# Exploring substitutions in a nanobody against an Archaeoglobus CpXC domain protein

The starting design is a 125-residue nanobody (VHH) aimed at a CpXC domain-containing protein from Archaeoglobus. All structures and binding outcomes here come from computer prediction, not laboratory measurement.

Target sequence: MSLPVRVKIKCPGCGEWFETGYWASINLMVEPLSEEDVEERITHQCSHCGKKIVLPPDLLVTSEEWLIFEADREQEKIEIEFLD

Starting nanobody: DVQLVESGGGLVQPGGSLRLSCAASGRLSILSRMGWFRQAPGKEREFVVAIRLLGSTVDAVSLEGRFTISRDNAKNTVYLQINSLRPEDTAVYYCASRGWSVRAPPTEPENYDYWGQGTLVTVSS

In silico complex, binder last:
């Protein structure tokens, strides 16, 4: 999917919830992106304190492998709410 | 939580090669943001090489390309290949992971959340 979904994330730096776009899946075999483009999609900046956090998709598909990050998000206790 | 265990250190002769391993107990995604550091006696911990999310690498220019990072996600393991070893490469080598909160260059130790206990590489003089 080339469009993000609306979410709120609780900032680990200041504790405030901020709204951002989240890509649950990034498939480089369908949508070729540079590494810089992928990094931009998974980096989120808190609107309250400016802290940047990395929140990868649940699934990243490359030419060599499928990387699944869903469990890692849960283990790091990333608090996220889907708005749509 | 996440534990990183380095292995593969030992005594080698100058000009030799050595391959270090860093096994992770835990999440696969931590391997996408890994780095290697080293610390010689009496010196500060210094950056060696790091691997980015998509597999591209950043290495310390002063090491002249002699150090290569790679990973095997199926085994939750990251490797450091050290070539053309010199006596000044004698150090304890550490692998480290940046976790999810990454705001600064991969070259700084304070930007890494998880660390192994280290493995000693000794290059005879």
């Amino acid at each position: 999917m080339s469009l993000p979904v609306r979410v709120k994330i609780k900032c680990p730096g200041c504790g405030e919830w901020f709204e951002t776009g989240y890509w649950a899946s990034i498939n480089l075999m369908v949508e070729p992106l540079s590494e810089e483009d992928v990094e931009e999609r998974i980096t989120h900046q808190c609107s309250h304190c400016g802290k940047k956090i990395v929140l990868p998709p649940d699934l990243l598909v490359t030419s060599e492998e499928w990387l699944i990050f869903e469990a890692d998000r849960e283990q790091e206790k990333i608090e996220i709410e889907f708005l749509d | 939580d996440v534990q990183l265990v380095e292995s593969g250190g030992g005594l080698v002769q100058p000009g030799g090669s050595l391959r270090l391993s860093c096994a992770a107990s835990g999440r696969l995604s931590i391997l996408s943001r890994m780095g290697w550091f080293r610390q010689a006696p009496g010196k500060e911990r210094e950056f060696v090489v790091a691997i980015r999310l998509l597999g591209s690498t950043v290495d310390a220019v002063s090491l002249e390309g002699r150090f290569t990072i790679s990973r095997d996600n199926a085994k939750n393991t990251v490797y450091l290949q050290i070539n053309s070893l010199r006596p000044e490469d004698t150090a304890v080598y550490y692998c480290a992971s940046r976790g999810w909160s990454v705001r600064a260059p991969p070259t700084e130790p304070e930007n890494y959340d998880y660390w192994g206990q280290g493995t000693l590489v000794t290059v005879s003089s």

Numbering runs sequentially along each chain and follows no antibody scheme.

All three binding loops reach the target. In CDR1, R27 forms salt bridges with the target's helical D72 and E76, while the S29 backbone hydrogen bonds to D72. In CDR2, R52, L54 and S56 surround target E35, and L53 rests on target L60. In CDR3, W100 lies against target V54, P56, F69 and E76, and R103 against target K52. Framework N73 hydrogen bonds to target E65.

Each step makes one or more substitutions in the parent, the best nanobody so far, and is judged against it.

## Step 1: Positions 100, 102 and 114

Changing W to L at position 100, V to F at 102 and Y to H at 114 is computed to be probably unfavorable. The parent's W100 covers a largely hydrophobic patch and shares a backbone hydrogen bond with target V54, whereas the other two residues only graze the target. Leucine may cover too little, but the variant has no reliable pose to show this.

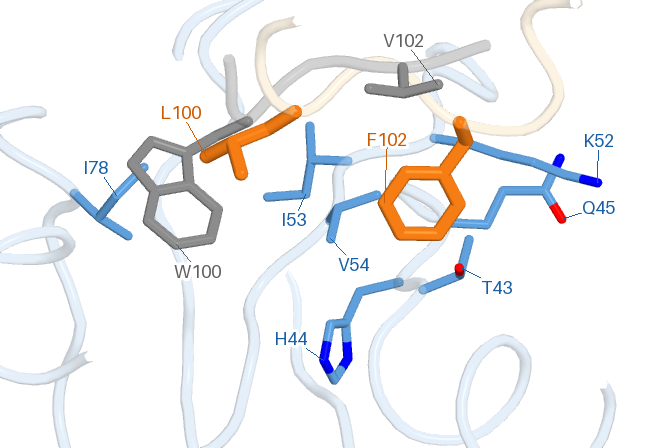
W to L at 100 and V to F at 102, overlaid on the parent's pose near target K52, I53 and V54, with old side chains gray, new ones orange and target residues blue. The close-ups each come from a single predicted structure, whose polar contacts are dashed; the text goes by what most predictions agree on, which may be fewer bonds.

## Step 2: Positions 27, 101 and 114

Predicted affinity decreases with R to Q at position 27, S to K at 101 and Y to W at 114. No convincing pose emerges. Neutral glutamine cannot replace arginine's salt bridges, and the new lysine may be repelled by target K51 and K52, which S101 skims. Either could contribute.

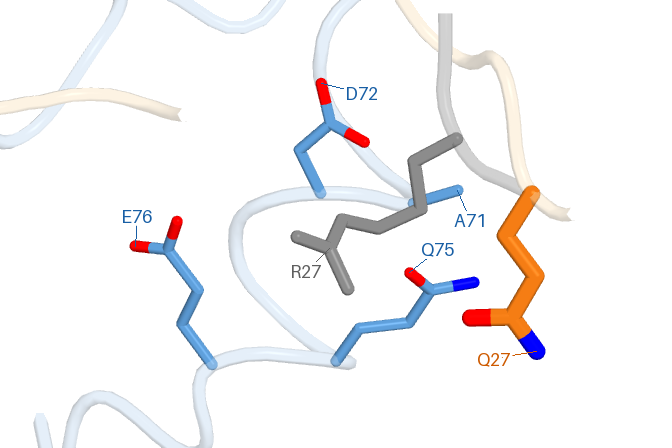
R to Q at 27, beside target D72, Q75 and E76.

## Step 3: Position 114

Y to K at position 114 is predicted to weaken binding. The tyrosine only brushes target E76, and a positive charge might seem to suit that acid, yet the variant's placement is uncertain. The contacts do not explain the loss.

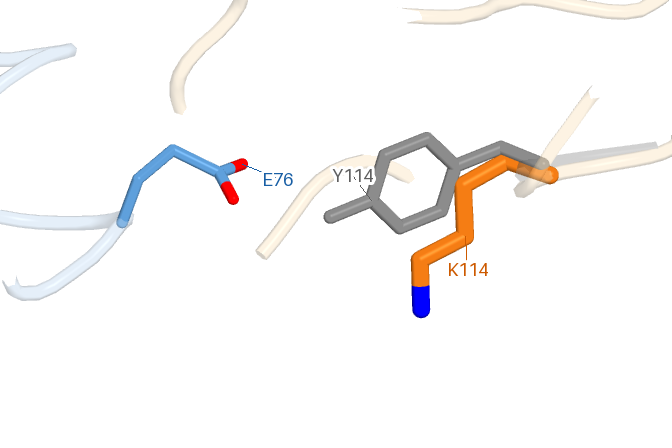
Y to K at 114, overlaid on the parent's pose near target E76.

## Step 4: Position 56

S to Y at position 56 is predicted to diminish binding. The parent's serine hydrogen bonds to target E35, while the variant lacks a dependable pose. Tyrosine also has a hydroxyl, but holds it much farther from the backbone, perhaps too far for the same bond.

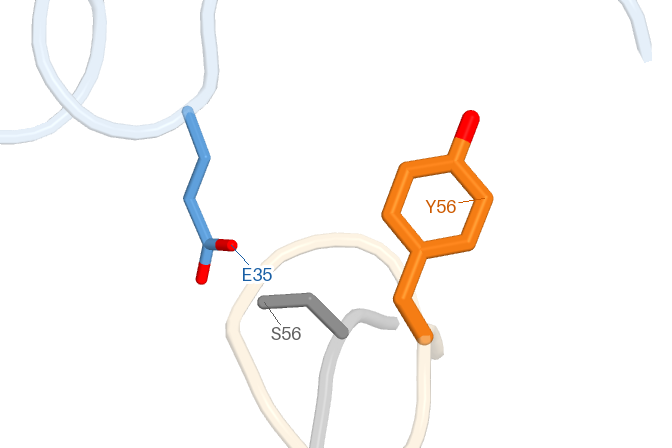
S to Y at 56, beside target E35.

## Step 5: Positions 27 and 114

Together, R to K at position 27 and Y to N at 114 are computed to be unfavorable. The model cannot place this variant with confidence. Lysine keeps the charge but lacks arginine's broad guanidinium group, which may better span target D72 and E76. Removing the tyrosine could also be responsible.

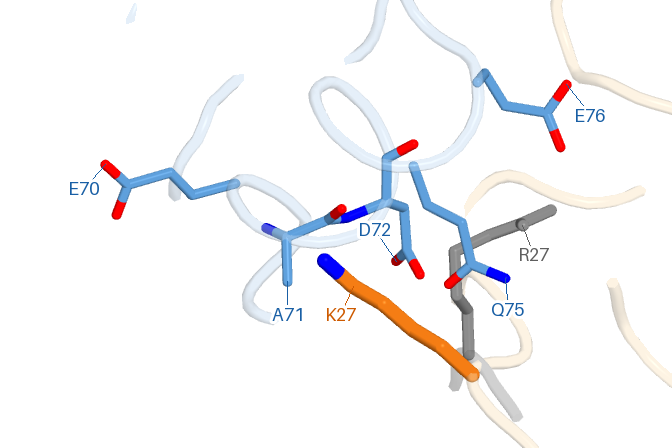
R to K at 27, overlaid on the parent's pose near target D72, Q75 and E76.

## Step 6: Positions 55 and 103

With G to R at position 55 and R to E at 103, predicted affinity decreases. Both new charges look complementary, since G55 sits near target E35 and R103 lies on target K52. Still, no firm pose results. One possibility is that the CDR2 turn needs glycine's small size or flexibility.

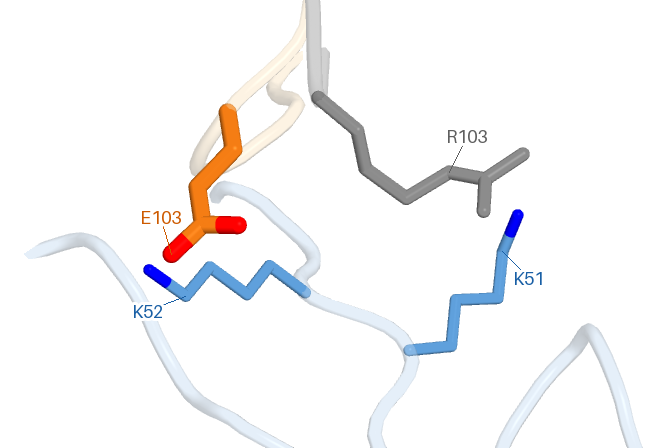
R to E at 103, overlaid on the parent's pose near target K51 and K52.

## Step 7: Position 54

L to S at position 54 is predicted to weaken binding. The leucine nestles against target L28, E35 and V38, and its backbone hydrogen bonds to E35. The variant has no trustworthy pose, plausibly because small, polar serine leaves this hydrophobic site unfilled.

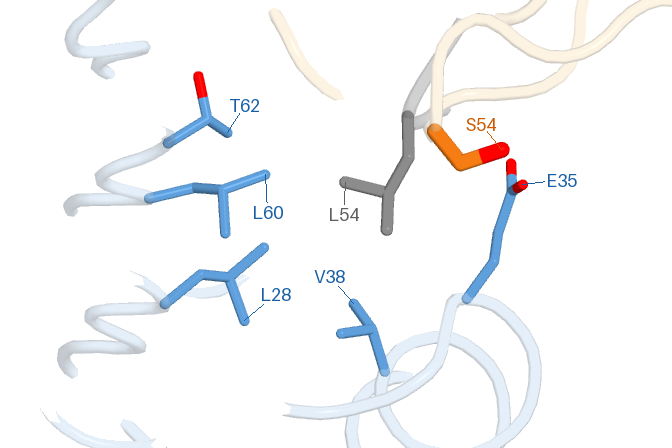
L to S at 54, overlaid on the parent's pose near target L28, E35 and V38.

## Step 8: Positions 27, 52 and 103

Replacing three arginines, R to N at position 27, R to I at 52 and R to Y at 103, is computed to be unfavorable. In the parent they meet target D72 and E76, E35, and K52, respectively; the variant's contacts are unresolved. Losing so much positive charge against an acidic target may be the cause.

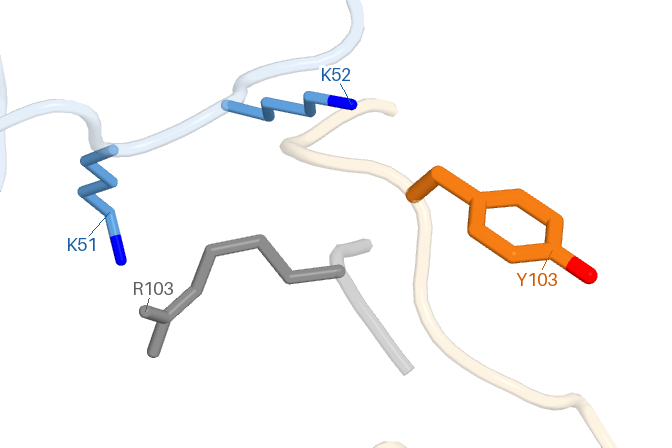
R to Y at 103, overlaid on the parent's pose near target K51 and K52.

## Step 9: Positions 53 and 103

Predicted affinity decreases after L to I at position 53 and R to N at 103. The parent's contacts with target L60 and K52 give way to an uncertain pose. Isoleucine branches closer to the backbone than leucine and may fit differently against L60, though its effect cannot be separated from the asparagine's.

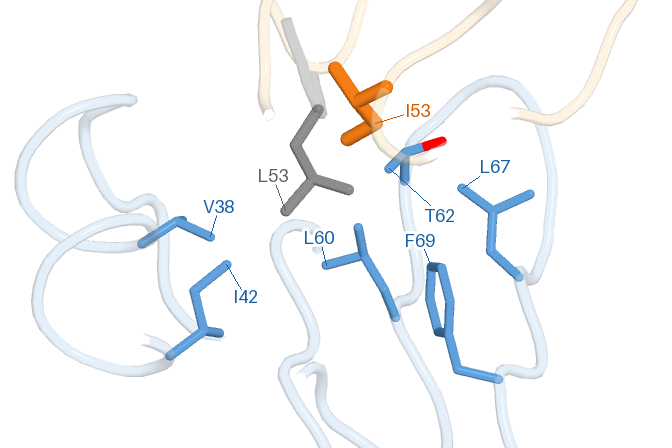
L to I at 53, near target V38, I42 and L60.

## Step 10: Positions 27 and 53

R to K at position 27 with L to V at 53 is predicted to diminish binding. Both substitutions are conservative, yet the variant finds no clear placement. Shorter valine may not reach target L60, and lysine may pair less well with target D72 and E76.

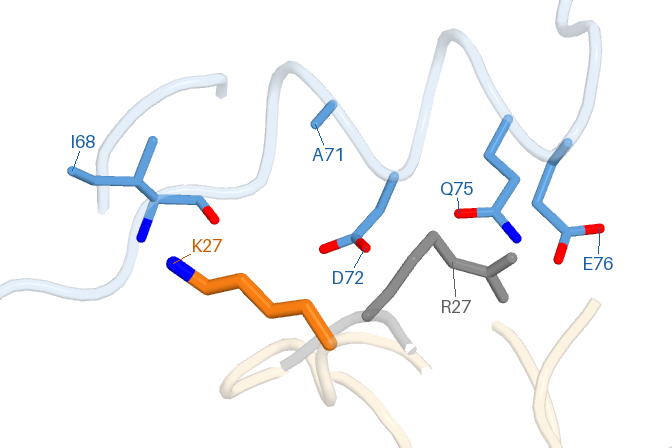
R to K at 27, overlaid on the parent's pose near target D72, Q75 and E76.

## Step 11: Positions 32 and 53

The pair S to N at position 32 and L to F at 53 is computed to be unfavorable, leaving the pose in doubt. The parent's S32 has no consistent target contact, so suspicion falls on fitting a rigid ring against target L60. An effect of asparagine on CDR1 remains possible.

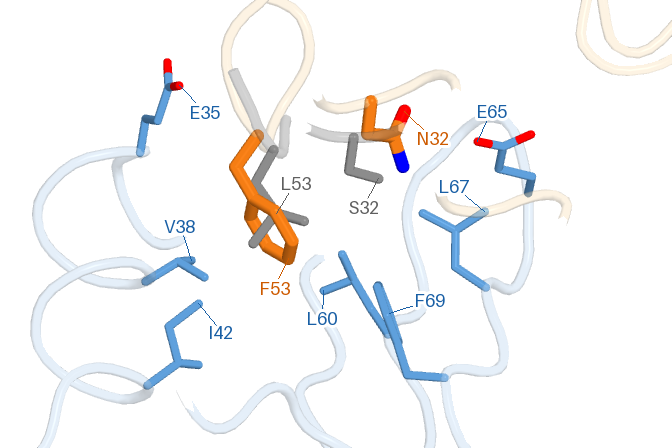
L to F at 53 and S to N at 32, near target V38, L60 and F69.

## Step 12: Positions 53, 54 and 114

Changing L to K at position 53, L to P at 54 and Y to L at 114 is predicted to weaken binding. No reliable complex is modelled. Lysine brings charge where leucine met hydrophobic target L60, and proline lacks the amide hydrogen that a backbone can donate to target E35. Both are plausible costs, as is losing the tyrosine.

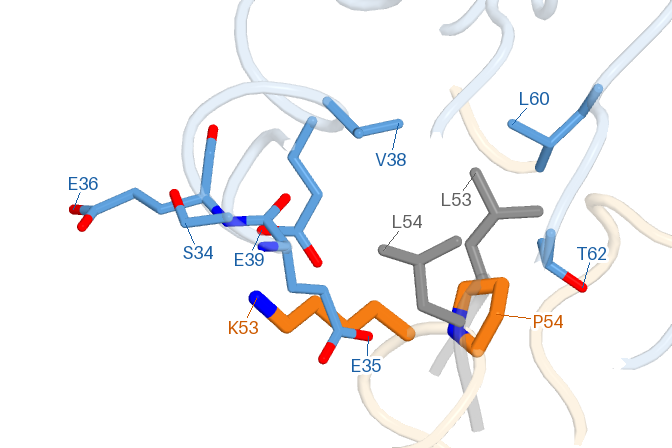
L to P at 54 and L to K at 53, overlaid on the parent's pose near target E35, V38 and L60.

## Step 13: Position 56

For S to P at position 56, predicted affinity decreases. Proline removes the hydroxyl available to target E35 and constrains the backbone, and the pose becomes uncertain. Taken with the tyrosine result, this suggests that the site favors a short hydrogen bond donor.

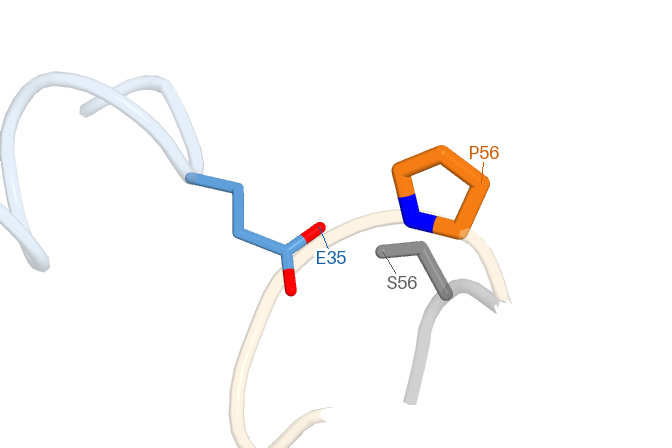
S to P at 56, overlaid on the parent's pose near target E35.

## Step 14: Position 54

L to F at position 54 is computed to be unfavorable. Phenylalanine is hydrophobic like leucine, but the variant does not settle convincingly on the target. The space beside target L28 and V38 apparently demands a particular size and shape too.

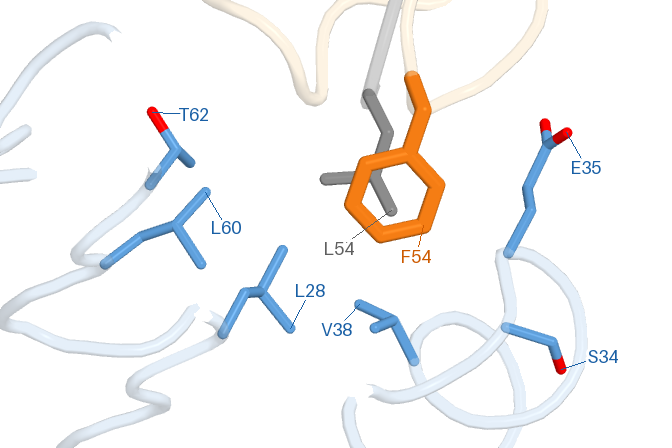
L to F at 54, beside target L28, E35 and V38.

## Step 15: Positions 28 and 103

L to K at position 28 and R to P at 103 are predicted to boost binding. Where the nanobody's L28 only skimmed target L67 and D72, K28 makes a backbone hydrogen bond to D72. P103 contacts target V54 instead of K52. Elsewhere, W100 reaches target I42, the G55 backbone bonds to target E35, and S56 trades its hydrogen bond to E35 for packing.

Adding a positive charge near acids and removing one near a lysine may each help, but neither is tested alone. This variant becomes the parent.

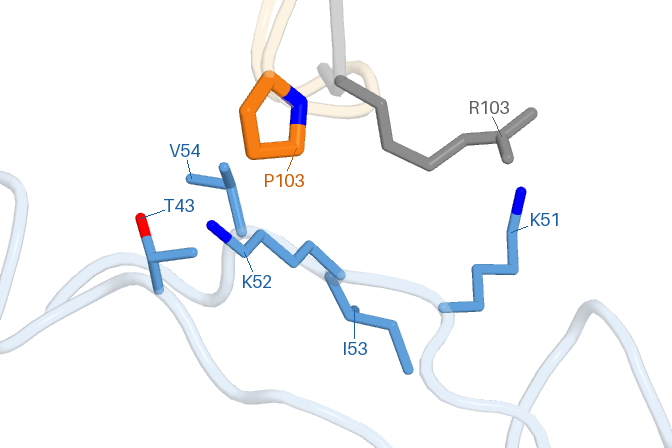
R to P at 103, near target K52, I53 and V54.

## Step 16: Position 29

S to A at position 29 leaves predicted affinity essentially unchanged. The serine lies against target D72 and bonds to it through the backbone, whereas alanine rests on target F69. A nonpolar contact seems to offset the lost polar one. The parent keeps its serine.

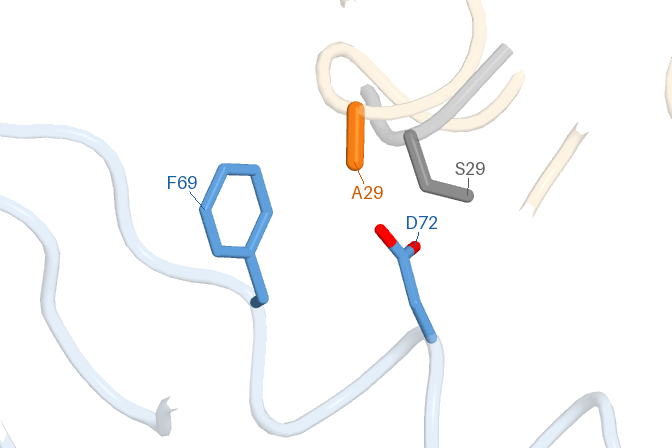
S to A at 29, beside target F69 and D72.

## Step 17: Position 54

L to I at position 54 is predicted to strengthen binding. Isoleucine retains the contacts with target L28, E35 and V38, including the backbone hydrogen bond, and adds L60. Meanwhile, S56 recovers its hydrogen bond to target E35, S32 meets target F69, and R71 forms a salt bridge with target E65.

Isoleucine is the same size as leucine, so its branching probably suits the site better, without serine's gap or phenylalanine's bulk. It is carried forward.

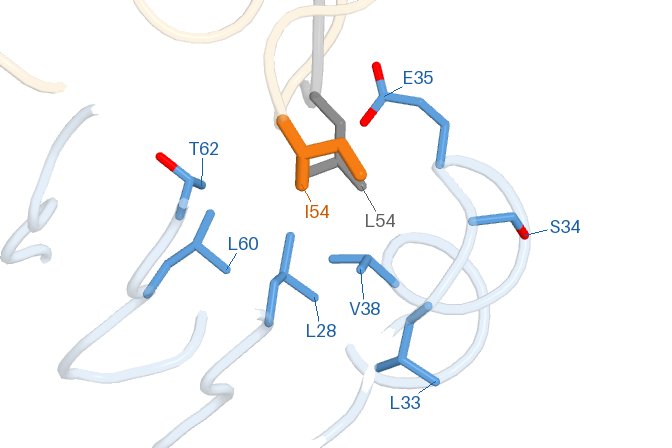
L to I at 54, among target L28, E35, V38 and L60.

## Step 18: Positions 54, 55 and 56

Rewriting CDR2 with I to Y at position 54, G to N at 55 and S to G at 56 is predicted to diminish binding. All three new backbones hydrogen bond to target E35, but serine's side-chain bond is gone. Y54 reaches target T62 and L67 while losing V38.

L53 shifts from target L60 to E35 and E39, W100 leaves target I42, and R52 replaces R33 in a salt bridge with target E39. The ring may be displacing the loop from its hydrophobic contacts, although the other substitutions could share responsibility. The parent stays.

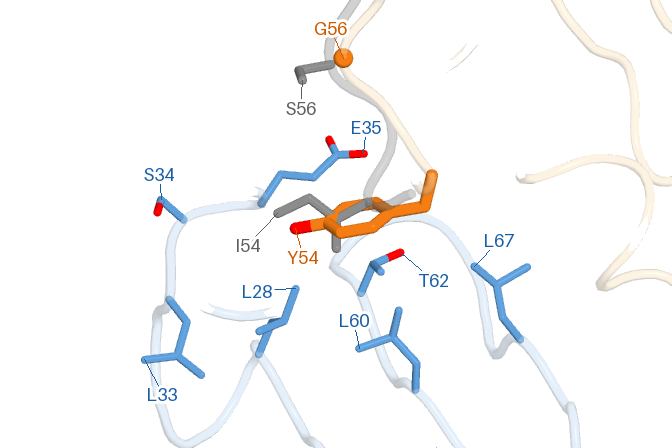
I to Y at 54 and S to G at 56, near target L28, E35, T62 and L67.

## Step 19: Positions 103, 111 and 113

Predicted affinity increases with P to S at position 103, N to D at 111 and D to A at 113. P103, which in this parent lies against target E39, gives way to a serine on target K52. Positions 111 and 113 make no persistent target contact before or after.

R27 gains a salt bridge with target D72 and loses one with E76, K28 takes over from R71 at target E65, and R33 releases target E39. W100 adds target L55. A repositioned CDR3 may underlie these shifts, but the contacts single out no one substitution. All three are kept.

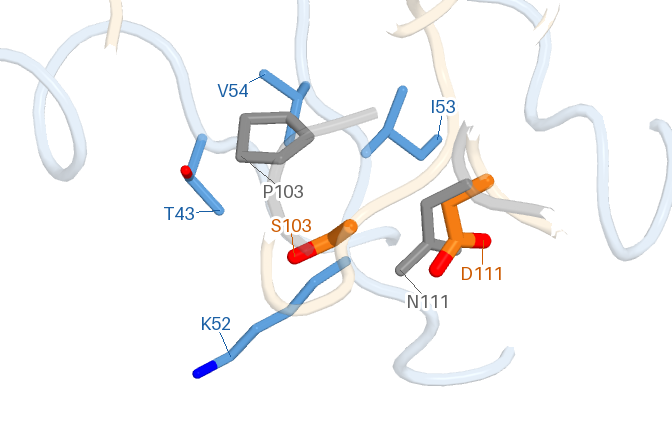
P to S at 103 and N to D at 111, with the parent overlaid on the new pose near target T43, K52 and V54.

## The final design

The step 19 variant is the best overall, with a confidently modelled interface and far stronger predicted binding than the start. It carries L to K at 28, L to I at 54, R to S at 103, N to D at 111 and D to A at 113.

Final nanobody: DVQLVESGGGLVQPGGSLRLSCAASGRKSILSRMGWFRQAPGKEREFVVAIRLIGSTVDAVSLEGRFTISRDNAKNTVYLQINSLRPEDTAVYYCASRGWSVSAPPTEPEDYAYWGQGTLVTVSS

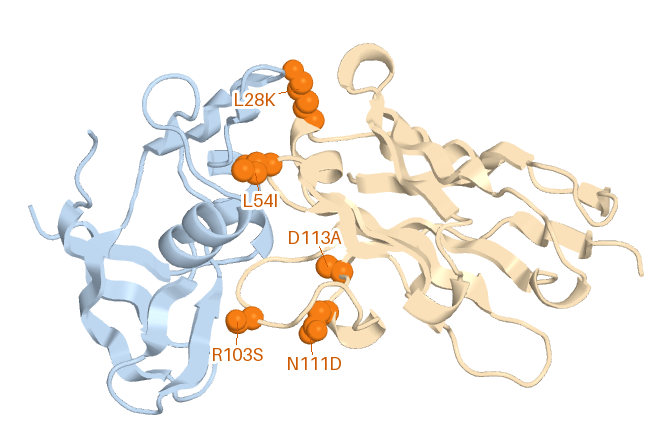
The final complex, with the target pale blue, the nanobody pale orange and side chains that differ from the start as orange spheres.

## What the predictions favor against this target

In CDR1, the predictions favor positive side chains facing acids: R27 at target D72 and K28 at target E65. Every variant replacing R27 has weaker predicted binding, though all carry other substitutions. Position 29 accepts serine or alanine.

In CDR2, they favor medium aliphatic side chains: L53 on target L60 and, most clearly, I54 against target L28, V38 and L60. The backbone from 53 to 56 and the S56 hydroxyl hydrogen bond to target E35, while R52 pairs with target E36.

In CDR3, the favored design keeps W100 across target V54, L55, P56 and F69, the S101 backbone paired with target V54, and Y114 hydrogen bonded to target E76. Proline and serine at 103 both appear in favorable combinations.

The clearest things to avoid are serine or an aromatic ring at 54, tyrosine or proline at 56, and lysine at 114. Neither extra bulk nor a complementary charge is enough by itself to raise predicted affinity.